Interviewer: The target is the TnpV protein from Eubacteriales: MRLSYGYRPLRRDYLREYKPGLWMVLVNSGKLADHLKGIERMAEQRVDTLLPQLMKAAGVTEELKARDQMAWVGLVNYCWARADEIILADLVYA

The starting antibody Fv is: VH: QVQLQESGPGLVKPSETLSLTCTVSGGSISGHDWSWIRQPPGKGLEWIGYIHKHGKTDYNPSLKSRVTISVDTSKKQFSLKLSSVTAADTAVYYCARMYRSLDEVPEEIWGQGTMVTVSS VL: QSALTQPASVSGSPGQSITISCTGTSSDIGDVYDVSWYQQHPGKAPKFMIYDDSKRPSGVSNRFSGSKSGNTASLTISGLQAEDEADYYCSSWTVSEGLAFGGGTKLTVL

The two are predicted to dock like this:
């Protein structure tokens, strides 16, 4: 599970290994850093929309937090893990 | 104008838990990322940890087993707990609101710092 | 033991320019992460001076400029003044260690 700054090195490694054409274009044009920052920006935007939707669907509520805090923490962590999987599949490893 | 102020005990006994609060005034807690940083006397800055705007934390690996950072949005506060302290944890402790590169005029805002001494 | 290496001290005379270096280990700084710079006077909190390698926050003099080449960042201070005498820190995110600060550089103005 990672924060948005953690997606940059994963994207770099993915491009270098699996997208050598795009890798060469970005490196030769000097735009690799800008590309990685763009991925981070898009990831932050996706977290802002995905995480509330995932939490609502999973039943993450203030009532649950008050009733069973351990269950609430588990669901929040699950929602973050789901958001991470989606971001990796849709942005970082695309 | 956003201001951050650290508060907590200035003296903590070895093996106990250091507990600090950062109070945010003139702005909101939501939508921002928050760090704790410390500086031992006469030494450099050391990042302790970070809490992302949606509550996800990340900690300096050298401290991770002893650190908890949390937020109370209703009180506009975020806190640091550092367990099992030793003399090596004596430092000035800062809280900070991290800059966002997407802002038109990015700002990073630091508190004034609070000295915590770990001593018998 | 900092992931970012800075010289312990630099000095210069009023009116001169000086440069403080900040070198990362591996490729963290070069391709992936941006460098920030902070100024700290004795007894004060660090002041945010440079972000995103080379950008200045509002209210920071254009005498302060940042740059990066490879995995080395540089802070250049032109037209040195007595009040520039302070400690200077670089910082950057890293792949494995989170946010790192350099060891700091003491600037003396003669």
């Amino acid at each position: 599970m990672r924060l948005s700054y953690g997606y940059r090195p994963l994207r770099r490694d993915y491009l270098r290994e699996y997208k050598p054409g795009l890798w060469m274009v970005l490196v030769n044009s000097g735009k690799l850093a800008d590309h990685l920052k763009g991925i981070e920006r898009m990831a932050e935007q996706r977290v802002d929309t995905l995480l509330p939707q995932l939490m609502k669907a999973a039943g993450v509520t203030e009532e649950l937090k008050a009733r069973d805090q351990m269950a609430w923490v588990g669901l929040v962590n699950y929602c973050w893990a789901r958001a991470d999987e989606i971001i990796l599949a849709d942005l970082v490893y695309a | 104008q956003v201001q951050l102020q650290e508060s907590g005990p200035g003296l903590v006994k070895p093996s106990e838990t250091l507990s600090l609060t950062c109070t945010v005034s003139g702005g909101s807690i939501s939508g921002h990322d928050w760090s704790w940083i410390r500086q031992p006397p006469g030494k450099g800055l050391e990042w302790i940890g970070y809490i992302h705007k949606h509550g996800k934390t990340d900690y300096n690996p050298s401290l991770k087993s002893r650190v908890t950072i949390s937020v109370d949005t209703s009180k506009k506060q975020f806190s640091l707990k550092l367990s099992s302290v030793t003399a090596a944890d004596t430092a000035v402790y800062y809280c900070a609101r991290m800059y966002r590169s997407l802002d038109e005029v990015p700002e990073e805002i630091w508190g004034q710092g609070t000295m915590v001494t770990v001593s018998s | 033991q900092s992931a970012l290496t800075q010289p312990a001290s630099v000095s210069g005379s009023p009116g001169q320019s000086i440069t403080i270096s900040c070198t990362g280990t591996s490729s963290d700084i070069g391709d992936v992460y941006d460098v920030s710079w902070y100024q700290q006077h004795p007894g004060k909190a660090p002041k945010f001076m440079i972000y995103d390698d080379s950008k200045r926050p509002s209210g920071v003099s254009n005498r302060f400029s940042g740059s990066k080449s490879g995995n080395t960042a540089s802070l250049t201070i032109s037209g040195l003044q007595a009040e520039d005498e302070a400690d200077y820190y670089c910082s950057s995110w890293t792949v494995s260690e989170g946010l790192a600060f350099g060891g700091g550089t003491k600037l003396t103005v003669l």

Designer: Every structure and outcome here is a computed prediction, not a laboratory measurement.

Interviewer: Take tyrosine in place of H:Lys56 and serine in place of L:Gly98, numbering sequentially along the heavy (H:) and light (L:) chains, with target residues unprefixed. The lysine packs against Met1, Leu3 and Trp80, while the glycine grazes Tyr5. Should this variant bind worse?

Designer: No, it is predicted to bind about the same, so the starting design remains the current lead. H:Tyr56 keeps Met1 and Trp80 but loses Leu3, and L:Ser98 makes no lasting contact. H:Asp58 loses its hydrogen bond to Tyr5, perhaps offset by new polar contacts from H:Arg100 and H:Ser101.

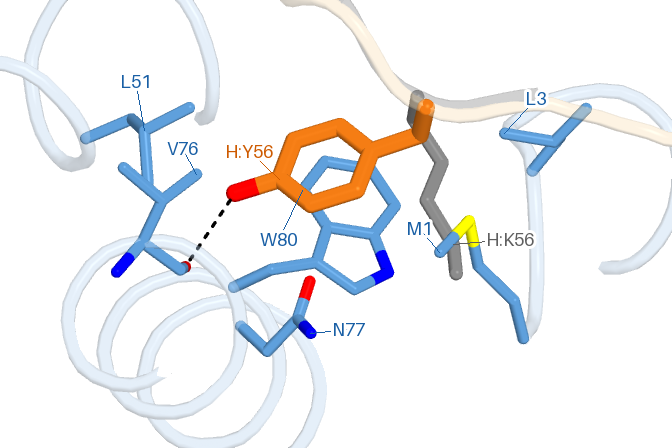
Tyrosine in place of H:Lys56 near Met1, Leu3 and Trp80, with the old side chain gray, the new one orange and target residues blue. Only one of the repeated predictions is pictured each time, with dashes for its possible hydrogen bonds; the text counts only contacts that most of the models share.

Interviewer: Now try glutamate in place of H:Lys56, serine in place of L:Val32 and arginine in place of L:Tyr33. The valine packs against Arg8, Pro9 and Arg12, its backbone hydrogen-bonding to Arg8. The tyrosine lies against Tyr5 and Arg8 and bonds to Tyr5's backbone. What happens to complex formation?

Designer: It is predicted to be strongly disfavoured. L:Ser32 loses Arg12 and the backbone bond, while L:Arg33 leaves Arg8, possibly through charge repulsion. H:Glu56 keeps the same partners as the tolerated tyrosine, so I suspect the light-chain edits.

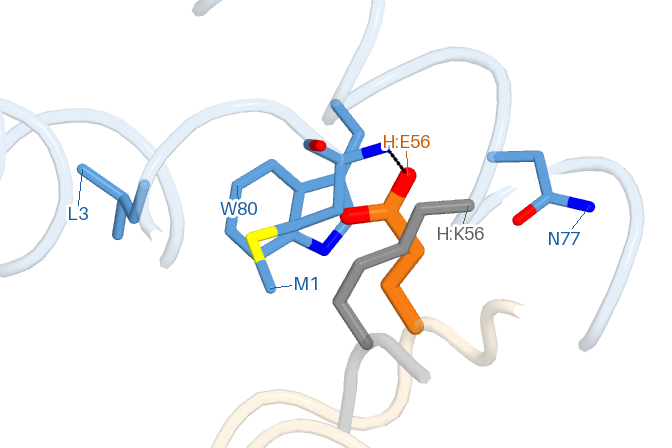
Glutamate in place of H:Lys56, with Met1, Leu3 and Trp80.

Interviewer: Consider tyrosine in place of L:Asp31, isoleucine in place of L:Val32 and proline in place of L:Asp34. L:Asp31 touches the target's Leu32, and L:Asp34 forms salt bridges with Arg8 and Lys37. Would the binder lose grip?

Designer: Yes, its modelled grip loosens sharply, and the pose shifts. L:Ile32 keeps the valine's contacts, but L:Tyr31 only brushes Ala33. L:Pro34 rests on Tyr5 and cannot form salt bridges, which is probably costly beside two positive target residues.

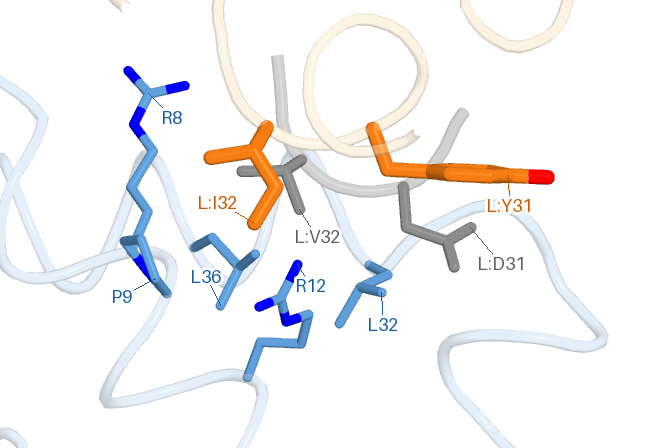
Isoleucine in place of L:Val32 and tyrosine in place of L:Asp31, with Arg8, Pro9, Arg12 and the target's Leu32.

Interviewer: Does alanine in place of both H:Thr57 and L:Ser27 make a better or worse binder? The threonine has no regular partner, and the serine skims Arg12.

Designer: Neither; predicted binding stays comparable, and the current lead stands. H:Ala57 stays clear and L:Ala27 still skims Arg12, so both hydroxyls seem dispensable.

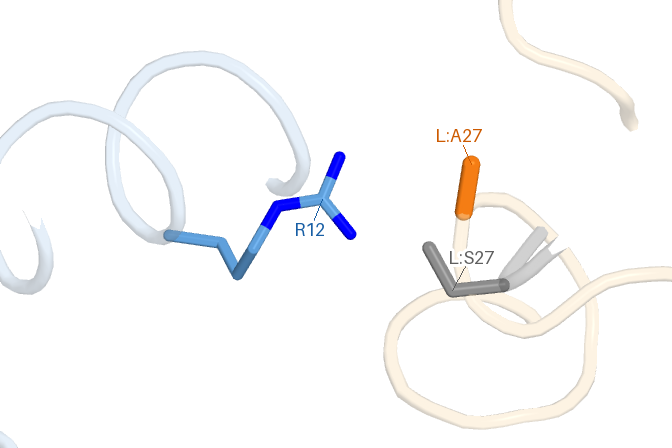
Alanine in place of L:Ser27 near Arg12, with the old binder overlaid on the new pose.

Interviewer: Does leucine in place of both H:Ser101 and L:Val32 improve affinity? The serine, in CDR-H3, has no stable contact, and the valine sits against Arg8, Pro9 and Arg12.

Designer: Yes, predicted affinity improves, and this becomes the current lead. L:Leu32 preserves the valine's contacts, while H:Leu101 reaches Lys37, Glu40 and Arg41 on a target helix. Those charged side chains have hydrocarbon stems that leucine can cover. That probably helps, though the two edits aren't separated.

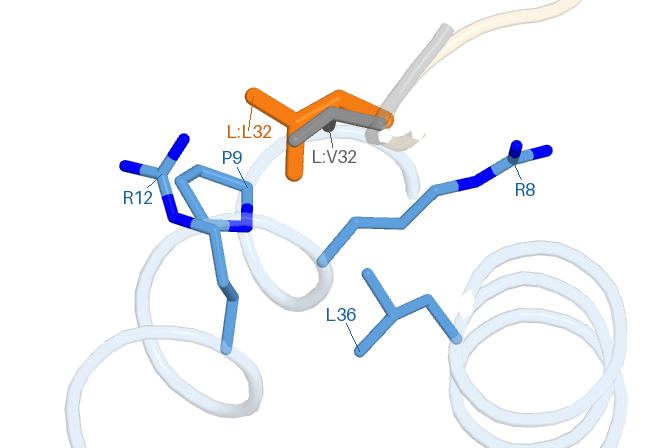
Leucine in place of L:Val32, with Arg8, Pro9, Arg12 and Leu36.

Interviewer: What about phenylalanine in place of both H:Leu101, on that helix, and L:Tyr33, against Tyr5 and Arg8? Does the variant gain or lose affinity?

Designer: It is predicted to lose a great deal. H:Phe101 keeps the leucine's partners, but L:Phe33, lacking a hydroxyl, loses the bond to Tyr5's backbone and moves from Arg8 to Pro9. H:His52 also loses its bond to Glu44. Both replacements for L:Tyr33 give up Arg8, suggesting that tyrosine fits particularly well, although neither comes alone.

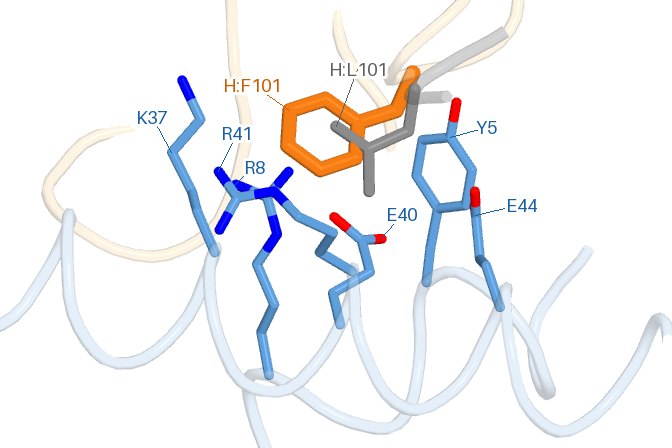
Phenylalanine in place of H:Leu101, with Lys37, Glu40, Arg41 and Glu44.

Interviewer: Take glycine in place of H:Arg100, which forms a salt bridge with Asp48 in the current lead, and isoleucine in place of L:Leu32, beside Arg8, Pro9 and Arg12. Should binding be worse?

Designer: Yes, it is predicted to be far worse. No reliable pose emerges, so contacts cannot explain it. Glycine might make CDR-H3 too flexible, or isoleucine's branch near the backbone might fit poorly.

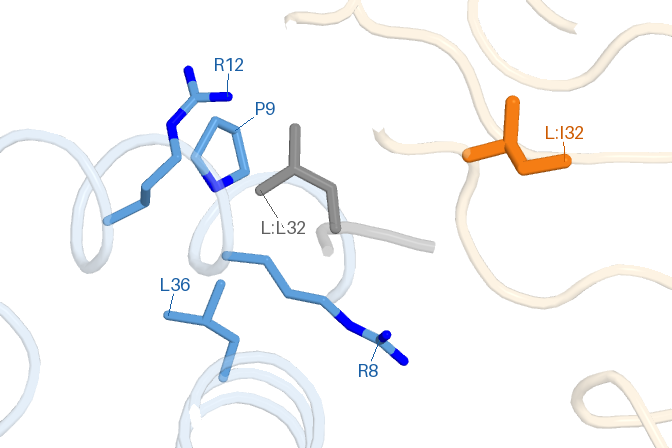
Isoleucine in place of L:Leu32 near Arg8, Pro9 and Arg12, with the variant overlaid on the current lead's pose.

Interviewer: How is complex formation affected by serine in place of H:Gly31, which has no lasting contact, and aspartate in place of L:Leu32, on that arginine-rich patch?

Designer: It is predicted to be heavily disfavoured. H:Ser31 finds no partner. L:Asp32 gains a salt bridge with Arg12 and keeps Pro9, but loses both the packing and the backbone bond with Arg8. H:His52 also leaves Glu44. Despite its positive charge, this patch seems to prefer nonpolar cover.

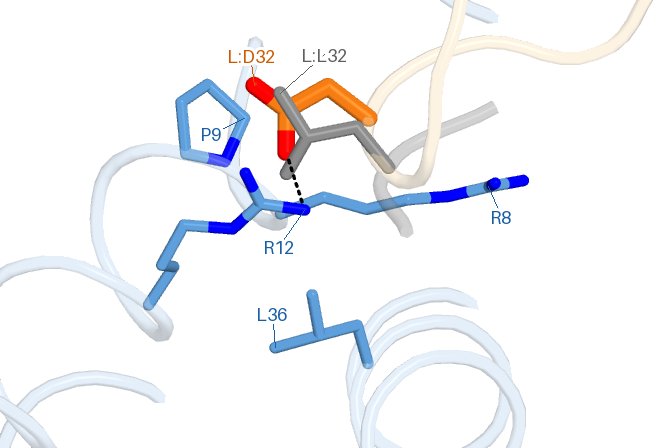
Aspartate in place of L:Leu32, with Arg8, Pro9 and Arg12.

Interviewer: Try leucine in place of H:Gly55, glutamate in place of L:Lys55 and asparagine in place of L:Val95. The glycine grazes Val76, the lysine lies near the like-charged Lys37, and the valine rests on Pro9. Would the grip loosen?

Designer: No, it is predicted to tighten, making this the current lead. H:Leu55 settles against Trp72 and Val76. L:Glu55 has no consistent partner but removes the positive charge near Lys37, and L:Asn95 only brushes Pro9. Added hydrophobic contact and reduced repulsion could both contribute.

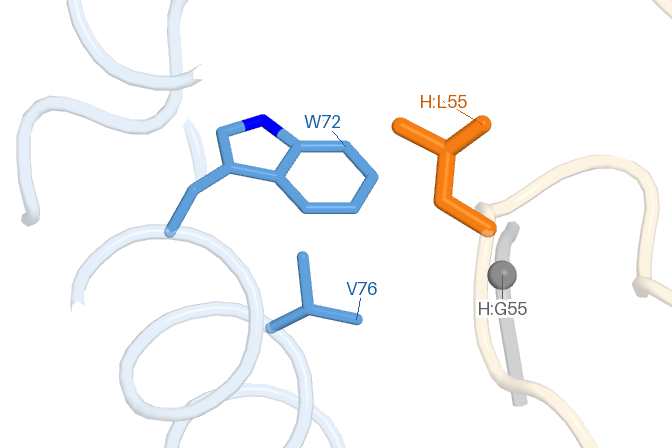
Leucine in place of H:Gly55, with Trp72 and Val76.

Interviewer: With tyrosine in place of H:His32 and asparagine in place of H:Asp33, is the binder better or worse? The histidine has no regular partner, and the aspartate hydrogen-bonds to Tyr5.

Designer: Neither; it is predicted to be comparable, and the edits aren't kept. Neither new residue engages the target, so that hydrogen bond apparently contributes little.

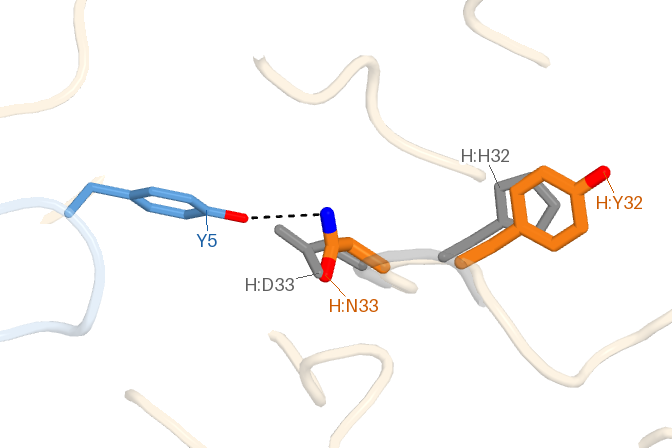
Asparagine in place of H:Asp33 and tyrosine in place of H:His32, with Tyr5.

Interviewer: Does affinity improve with serine in place of H:Tyr50 and alanine in place of H:Leu101? Here the tyrosine bonds to Ser4 and packs against Tyr5, while the leucine covers Lys37, Glu40, Arg41 and Glu44.

Designer: No, predicted affinity drops. H:Ser50 falls out of contact, and H:Ala101 merely grazes Arg8 and Glu44. Both are probably too short to fill the space, and either could account for the loss.

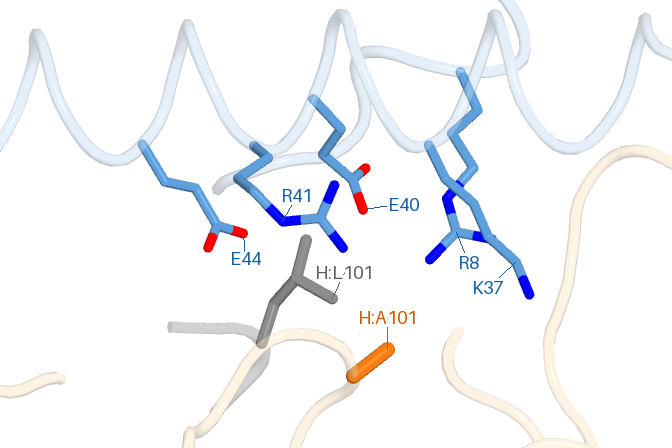
Alanine in place of H:Leu101, with Arg8, Lys37, Glu40, Arg41 and Glu44.

Interviewer: Consider leucine in place of H:Met98 and serine in place of H:Arg100. The methionine makes no steady contact, and the arginine now only skims Tyr5, Glu44 and Asp48. Is affinity gained or lost?

Designer: It is predicted to be gained, and this becomes the current lead. Neither new residue engages the target, so the contacts don't explain it, though CDR-H3 may settle better. Arginine is apparently unnecessary here, which cautions against blaming the glycine variant's result on the lost salt bridge.

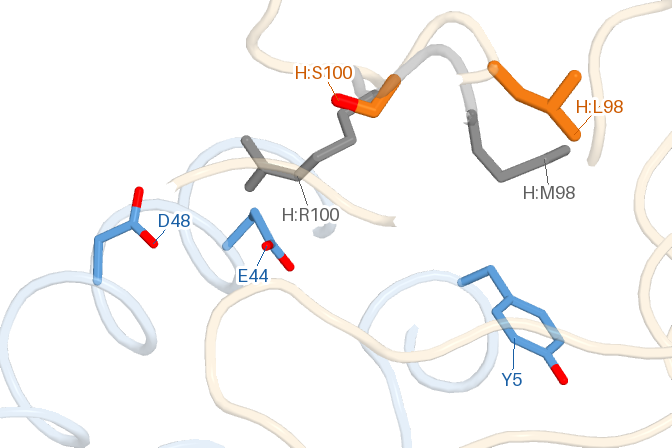
Serine in place of H:Arg100 and leucine in place of H:Met98, with Tyr5, Glu44 and Asp48.

Interviewer: Should the variant bind worse with isoleucine in place of H:Leu55, which lies against Trp72, and phenylalanine in place of L:Leu32, which covers Arg8, Pro9 and Arg12?

Designer: Yes, far worse in the prediction, with a shifted pose. H:Ile55 trades Trp72 for Leu51 and Met55. L:Phe32 reaches Leu36 but loses Arg12 and the backbone bond to Arg8, while H:His54 loses its bond to Asp48. Both sites seem sensitive to shape as well as hydrophobicity.

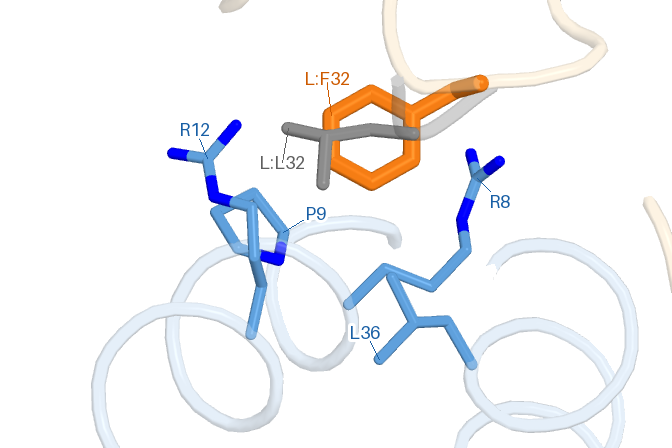
Phenylalanine in place of L:Leu32, with Arg8, Pro9, Arg12 and Leu36.

Interviewer: Take valine in place of H:Leu55, phenylalanine in place of H:Asp58 and glutamine in place of L:Gly98. The leucine meets Trp72, the aspartate touches Leu3 and bonds to Tyr5, and the glycine grazes Tyr5. How does complex formation fare?

Designer: It is predicted to be disfavoured. H:Val55 keeps Trp72 and adds Met55, H:Phe58 abandons Leu3 and Tyr5 for Trp80, and L:Gln98 finds no partner. The pose shifts and H:His52 loses its bond to Glu44, so the new packing may come at the expense of the overall fit.

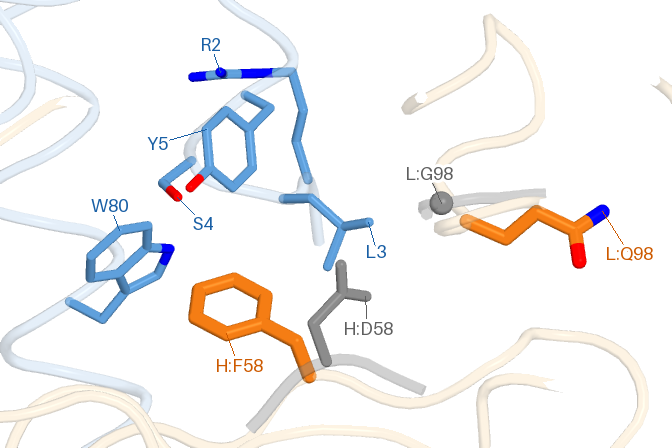
Phenylalanine in place of H:Asp58 and glutamine in place of L:Gly98, with Leu3, Tyr5 and Trp80.

Interviewer: Would the grip loosen with leucine in place of H:Tyr50, now resting on Leu3, and phenylalanine in place of L:Leu32, against Arg8, Pro9 and Arg12?

Designer: Yes, it is predicted to loosen. H:Leu50 only brushes Leu3 and Ser4. L:Phe32 keeps all three partners and adds Leu36, but again loses the backbone bond to Arg8, perhaps because its ring pushes the loop away.

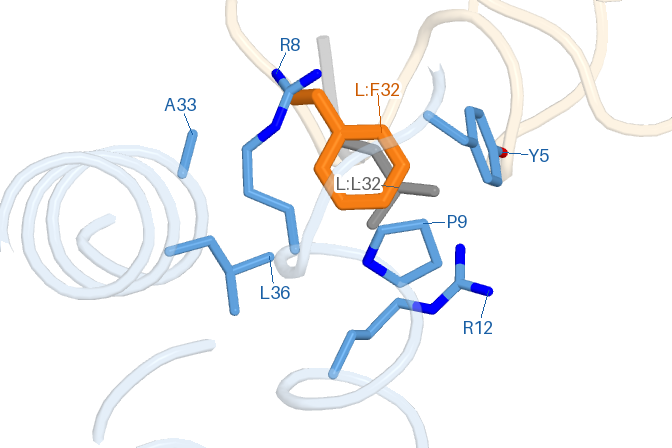
Phenylalanine in place of L:Leu32, with Arg8, Pro9, Arg12 and Leu36.

Interviewer: Which design comes out best overall?

Designer: The one carrying H:Leu55, H:Leu98, H:Ser100, H:Leu101, L:Leu32, L:Glu55 and L:Asn95. It has a confidently modelled interface and is predicted to bind far better than the start: VH: QVQLQESGPGLVKPSETLSLTCTVSGGSISGHDWSWIRQPPGKGLEWIGYIHKHLKTDYNPSLKSRVTISVDTSKKQFSLKLSSVTAADTAVYYCARLYSLLDEVPEEIWGQGTMVTVSS VL: QSALTQPASVSGSPGQSITISCTGTSSDIGDLYDVSWYQQHPGKAPKFMIYDDSERPSGVSNRFSGSKSGNTASLTISGLQAEDEADYYCSSWTNSEGLAFGGGTKLTVL

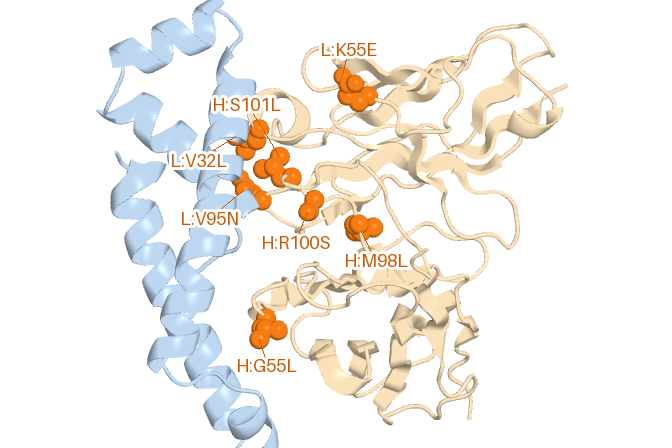
The final complex, with the target pale blue, the binder pale orange and side chains that differ from the start as orange spheres.

Interviewer: What does this target want from a binder?

Designer: The predictions favour leucine at L:32 over Arg8, Pro9 and Arg12, at H:101 along Lys37, Glu40 and Arg41, and at H:55 against Trp72. Around Leu3 and Tyr5, they favour keeping H:Tyr50, H:Asp58, L:Tyr33 and L:Trp93.

Polar contacts complete the modelled interface. H:His52 bonds to Glu44, H:Lys53 and H:His54 engage Asp48, and both histidines lie against Trp80. Near Lys37, the predictions favour acidic residues such as L:Asp34 and L:Asp52 over another lysine.

They disfavour small polar or aromatic residues at L:32, replacing L:Tyr33 or L:Asp34, shrinking H:50 or H:101, glycine at H:100, and isoleucine or valine at H:55. Because every variant combines edits, these single-position preferences remain inferences.